# A minibinder against the acidic, aromatic face of an SMI1/KNR4 protein

This site on a Bacteroidales SMI1/KNR4 family protein mixes acidic side chains, aromatic rings and exposed loop backbone. A binder has to cover the rings without stranding the polar groups between them. All structures and binding outcomes here were computed, and none was measured.

Target sequence: MLSQKVLDLLKNEPKLLPENQAKYKEILDRNGIKKDSDFYVFMSEYGGDMDGSLGYMINVPEDLSNTDNSVTYSLRQNEGIPDEYISLLDFGYEDYLLYNLVDDSVVFLPDGNIECLNNKTLSKKWDNFNSFLEDFLG

Starting binder: MPDYKNLTPEELKEVMRELEKEVDEKAARGETVELPFEDLRDLRRLAYRFTDQEAIALLRKVRRKR

The binder's second helix lay across the target loop around F91, while its third helix and tail reached target N78, E79 and E94. Each variant was made from the incumbent, the best design so far, and every edit names a binder residue.

## The N78 edge and the F91 loop

I56V shortened a third-helix residue that rested against target N78. Against the incumbent, the predicted result was worse. The variant had no reliable docked model, but valine may have been too short to cover N78.

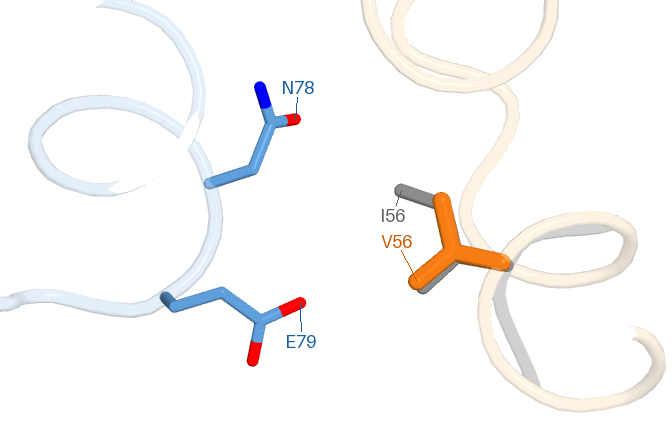
I56V beside target N78 and E79, with the old side chain gray, the new one orange and target residues blue. Only one of the repeated predictions is pictured each time, with dashes for its possible hydrogen bonds; the description keeps to bonds found in a majority of the models.

F50M replaced a second-helix ring that had no consistent target contact. Once it was introduced, the design became a weaker predicted binder. Its placement was uncertain, and contacts do not explain the loss; the ring may have supported the binder's fold.

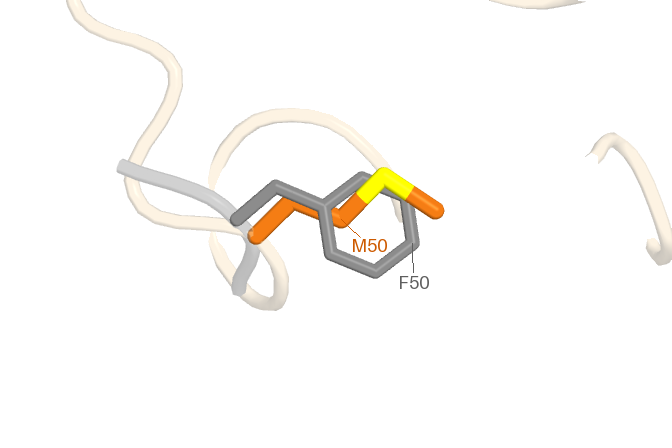
F50M, with no target residue near enough to draw.

R41Y, I56E and R64A came together. R41 had lain along target D90, F91 and G92, I56 against N78, and the tail's R64 against Y93, with a salt bridge to E94. Given these edits, the binder was predicted to bind worse. No dependable complex emerged, and trading positive for negative charge plausibly suited this acidic surface poorly.

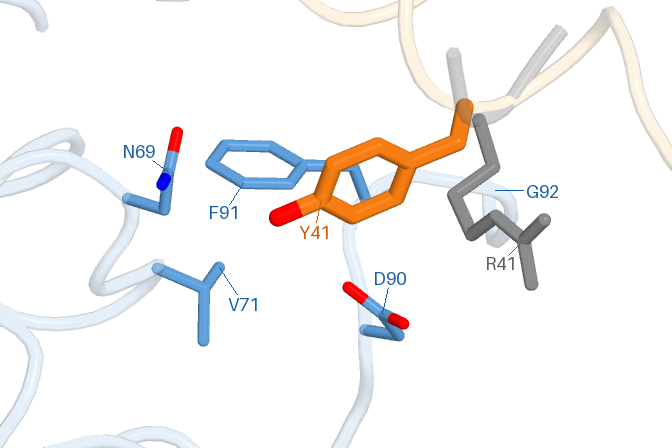
R41Y overlaid on the earlier pose, near target D90, F91 and G92.

R44P, Y48E and R60M changed the center of the interface. R44 had hydrogen-bonded to the target backbone at F91 and Y93, Y48 had covered S74, N78, E79 and F91, and R60 had paired with E79. The prediction came out worse than the incumbent's, without a trustworthy pose. A proline within the helix, an acid near E79 and a lost salt bridge were all possible causes.

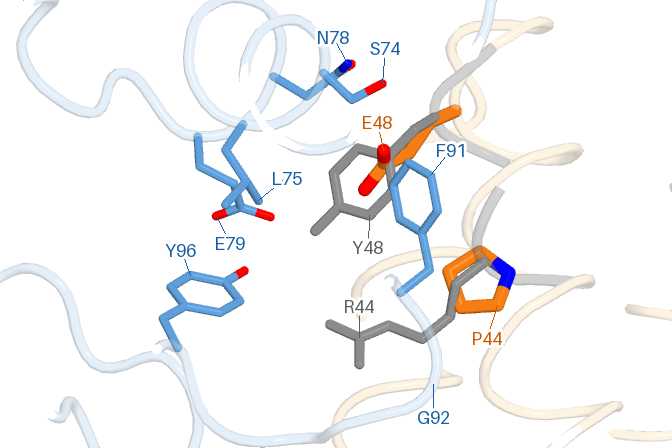
Y48E and R44P overlaid on the earlier pose, near target N78, E79 and F91.

F37L, R41E and R64H altered R41 and both ends of the interface, where F37 touched target G92 and Y93 and R64 paired with E94. With these in place, predicted binding was about the same, and the incumbent stayed. L37 kept the packing, and H64 hydrogen-bonded to E94. E41 sat close to the like charge of target D90, but binder R45 gained a salt bridge to D90, perhaps compensating.

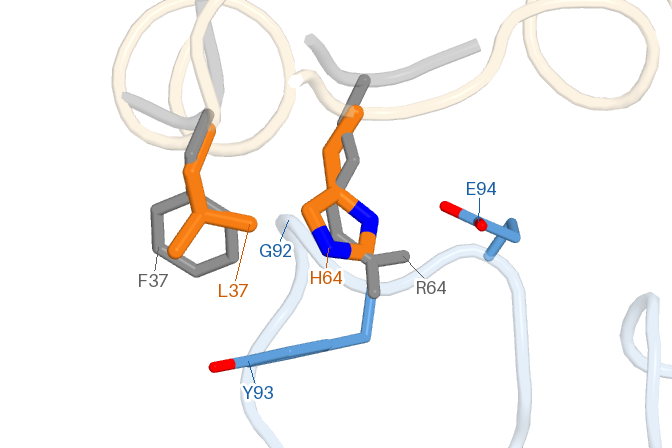
R64H and F37L beside target G92, Y93 and E94.

F37S, R44H and R64V replaced the ring on target Y93, the arginine bonded to the loop backbone and the partner of E94. This binder was predicted to bind worse. Its docking was unresolved; the shorter side chains may together have lost their reach to the loop.

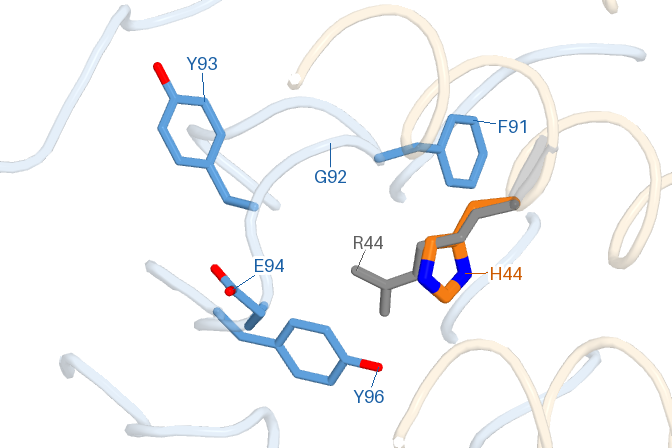
R44H overlaid on the earlier pose, near target F91, G92 and Y93.

F37L, L40A and R41P clustered where the second helix met target D90 through Y93, with L40 only grazing G92. Relative to the incumbent, computed binding was worse, and no convincing pose was found. Since F37L had been tolerated in other company, suspicion fell on the helix-breaking proline or the lost bulk of L40.

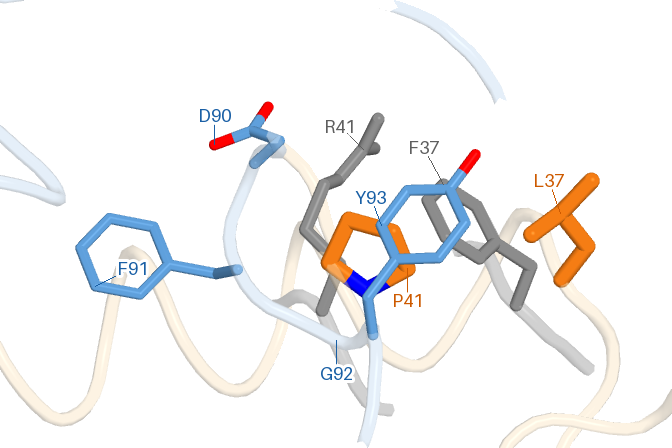
R41P and F37L near target D90, F91, G92 and Y93.

## The margins of the second helix

T51K changed a residue in the loop after the second helix that just brushed target Q77 and N78. Once it was introduced, the design became a far tighter predicted binder and the new incumbent. K51 made equally little contact, and binder R64 lost a backbone hydrogen bond to target E94, so contacts do not explain the gain. Longer-range attraction to the acidic target was one possibility.

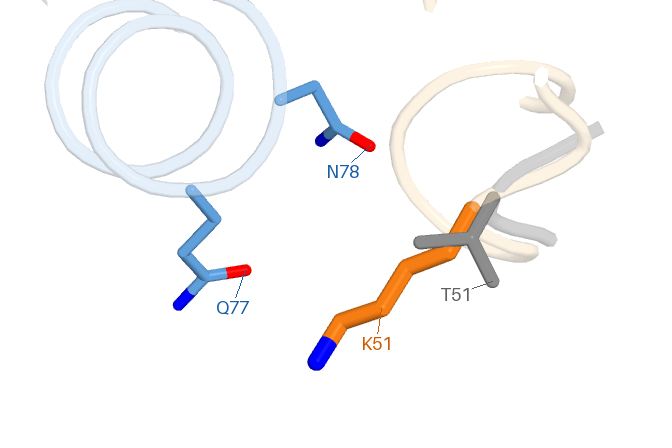
T51K beside target Q77 and N78.

F37W enlarged the ring resting on target G92 and Y93. Given this edit, the binder was expected to bind worse. Tryptophan kept those contacts and also reached D90, where a bulky ring may have hindered hydration of the carboxylate.

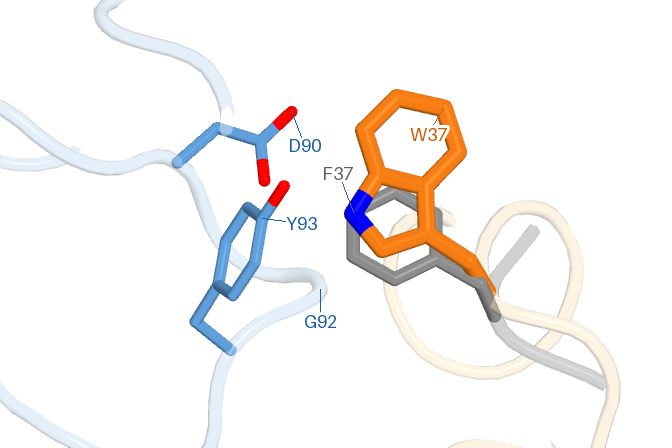
F37W beside target D90, G92 and Y93.

R49E reversed a charge in light contact with target D68 and N69. Set against the incumbent, the prediction was far worse. E49 only skimmed N69, and binder R45 lost its hydrogen bond to that residue. Repulsion from target D68 was a likely contributor.

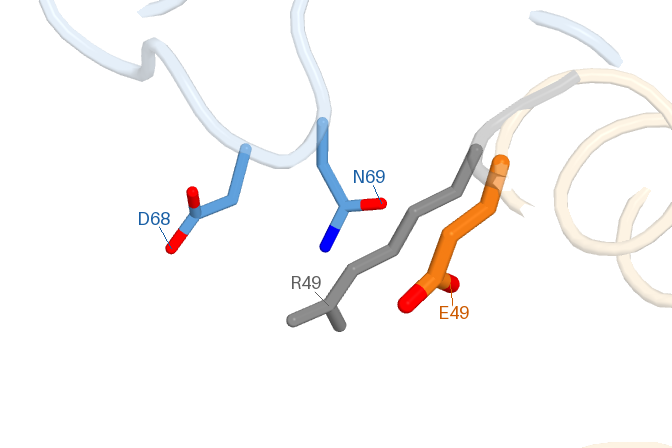
R49E near target D68 and N69.

L40F enlarged a residue that scarcely met target F91 and G92. The design became neither a tighter nor a weaker predicted binder, and the edit was dropped. F40 settled against G92 and E94, binder R49 took over R45's hydrogen bond to N69, and R64 regained its backbone bond to E94. The extra packing apparently added little.

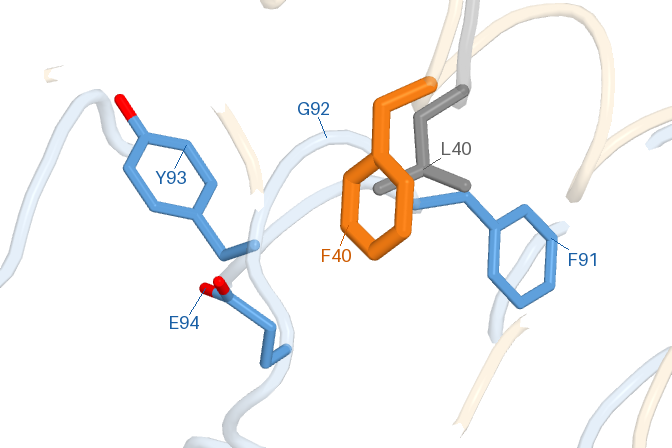
L40F beside target F91, G92, Y93 and E94.

## The central face and its polar neighbors

Y48L, R49K and R60K replaced the tyrosine that covered target F91 and hydrogen-bonded to E79, the arginine near D68, and the arginine paired with E79. With these edits, the binder was expected to bind far worse, and it could not be placed with confidence. The charges were unchanged, which suggested that shape or hydrogen-bond geometry mattered somewhere among these positions.

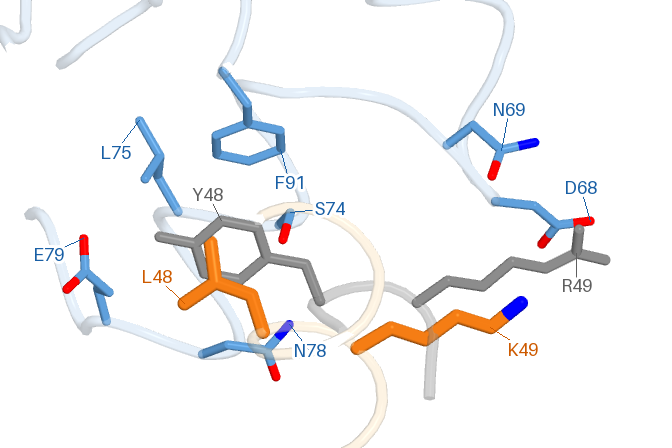
Y48L and R49K near target D68, N69, E79 and F91.

R41K, Q53M and R64Q changed the residues lying along target D90 to G92, hydrogen-bonding to N78 and pairing with E94, respectively. Compared with the incumbent, modelled binding was far worse, with no credible complex. Positions 41 and 64 had tolerated substitution before, so the lost Q53 hydrogen bond was a reasonable suspect, though never isolated.

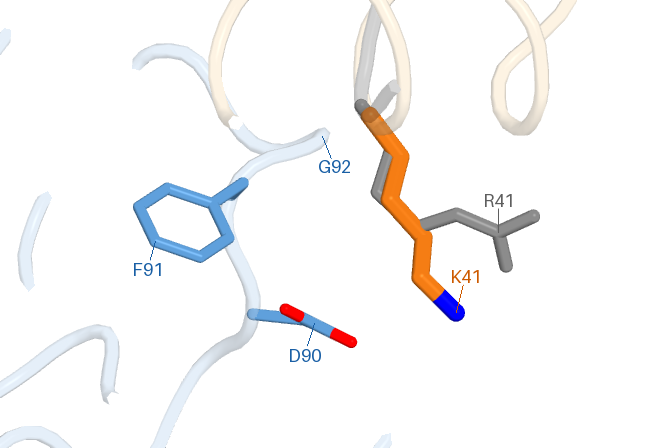
R41K near target D90, F91 and G92.

Y4F and L46A changed residues without steady target contact, and came with Y48M at the central tyrosine over target F91. Once they were introduced, the design became a tighter predicted binder, and all were carried forward. M48 still packed against S74, N78, E79 and F91 and kept the backbone hydrogen bond to N78, while giving up the bond to E79. Binder R45 now bonded to the N69 backbone and formed a salt bridge with D90. Flexible methionine may fit this patch well, but the credit could not be divided.

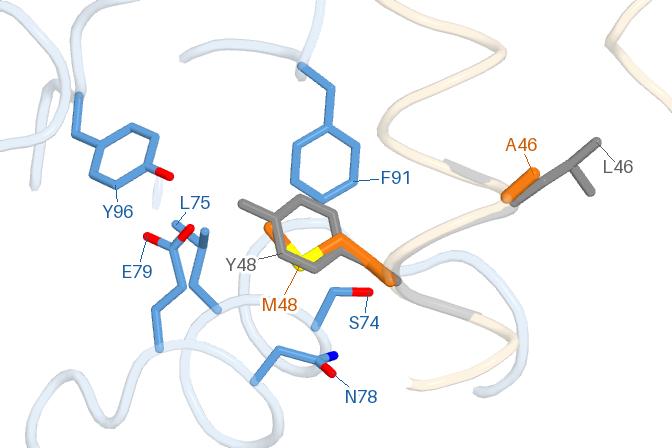
Y48M and L46A, with target S74, N78, E79 and F91.

L40V, M48R and R60I altered the light contact with target G92, the central packing residue, and the arginine now bonded to E79, Y96 and the D111 backbone. So edited, the binder was predicted to bind far worse. Its pose was uncertain; crowding a charge against F91 or removing E79's partner could have been responsible.

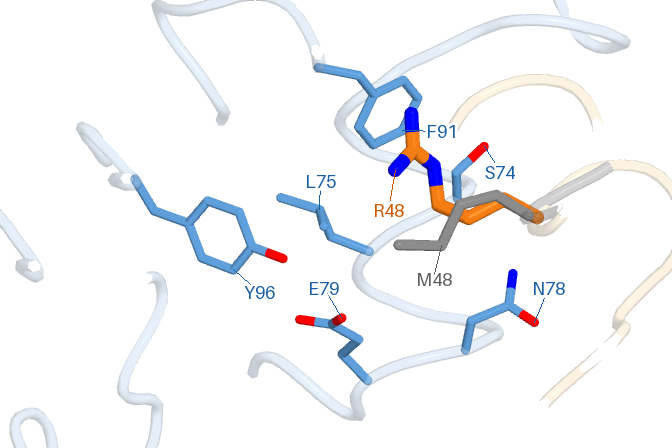
M48R overlaid on the earlier pose, near target N78, E79 and F91.

R60N alone replaced the arginine linking target E79, Y96 and D111. The computed result was far worse than the incumbent's, again without a dependable pose. Every variant that replaced R60 had lost ground, including the one with lysine, suggesting a need for arginine's reach and multiple hydrogen-bond donors.

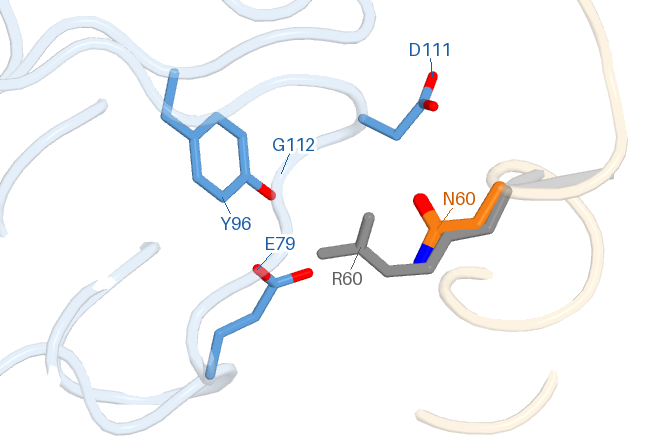
R60N overlaid on the earlier pose, near target E79, Y96 and D111.

R45H changed the second-helix residue that packed against target N69 and F91 and paired with D90. Once it was introduced, the design became a tighter predicted binder and the incumbent. H45 kept the packing and the bond to the N69 backbone, and hydrogen-bonded to the side chains of N69 and D90. A compact polar ring may have fitted this niche better than a long, flexible arginine.

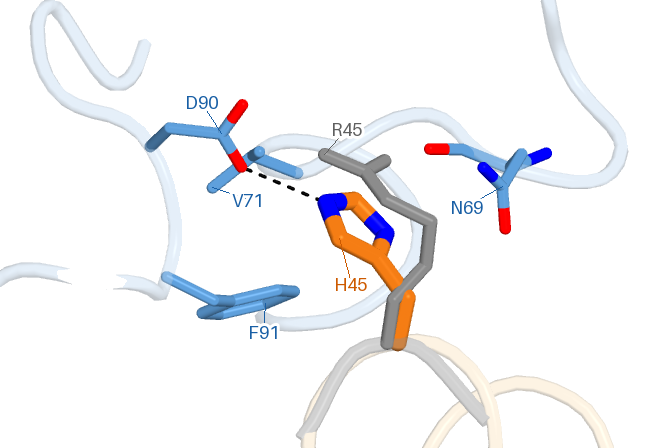
R45H beside target N69, V71, D90 and F91.

## What the site asks of a binder

The best design carried Y4F, R45H, L46A, Y48M and T51K. It was predicted to bind far better than the start, with a confidently modelled interface.

Final binder: MPDFKNLTPEELKEVMRELEKEVDEKAARGETVELPFEDLRDLRHAAMRFKDQEAIALLRKVRRKR

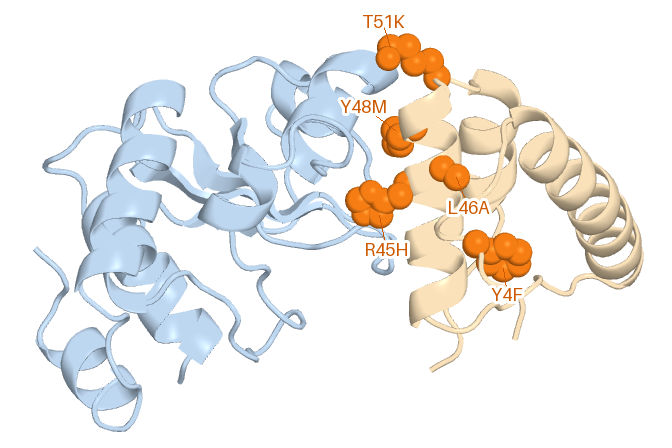
The final complex, with the target pale blue, the binder pale orange and side chains that differ from the start as orange spheres.

The predictions favored a central patch over target F91 with methionine at binder position 48, histidine at 45 between target N69 and D90, and R44 bonded to the loop backbone, although only the histidine was tested alone. Around it, they favored R60 for target E79, Y96 and D111, isoleucine at 56 and probably Q53 for N78, and a moderately sized hydrophobic residue at 37 for G92 and Y93. Binder R63 and R64 paired with target D111 and E94, though histidine at 64 was tolerated in combination.

Positive side chains at 49 and 51 were favored despite their sparse contacts, and F50 was worth keeping without any steady contact. The predictions argued against an acid at 49, tryptophan at 37 and shorter residues at 56 or 60, and, less directly, against proline in the second helix or a charge at 48.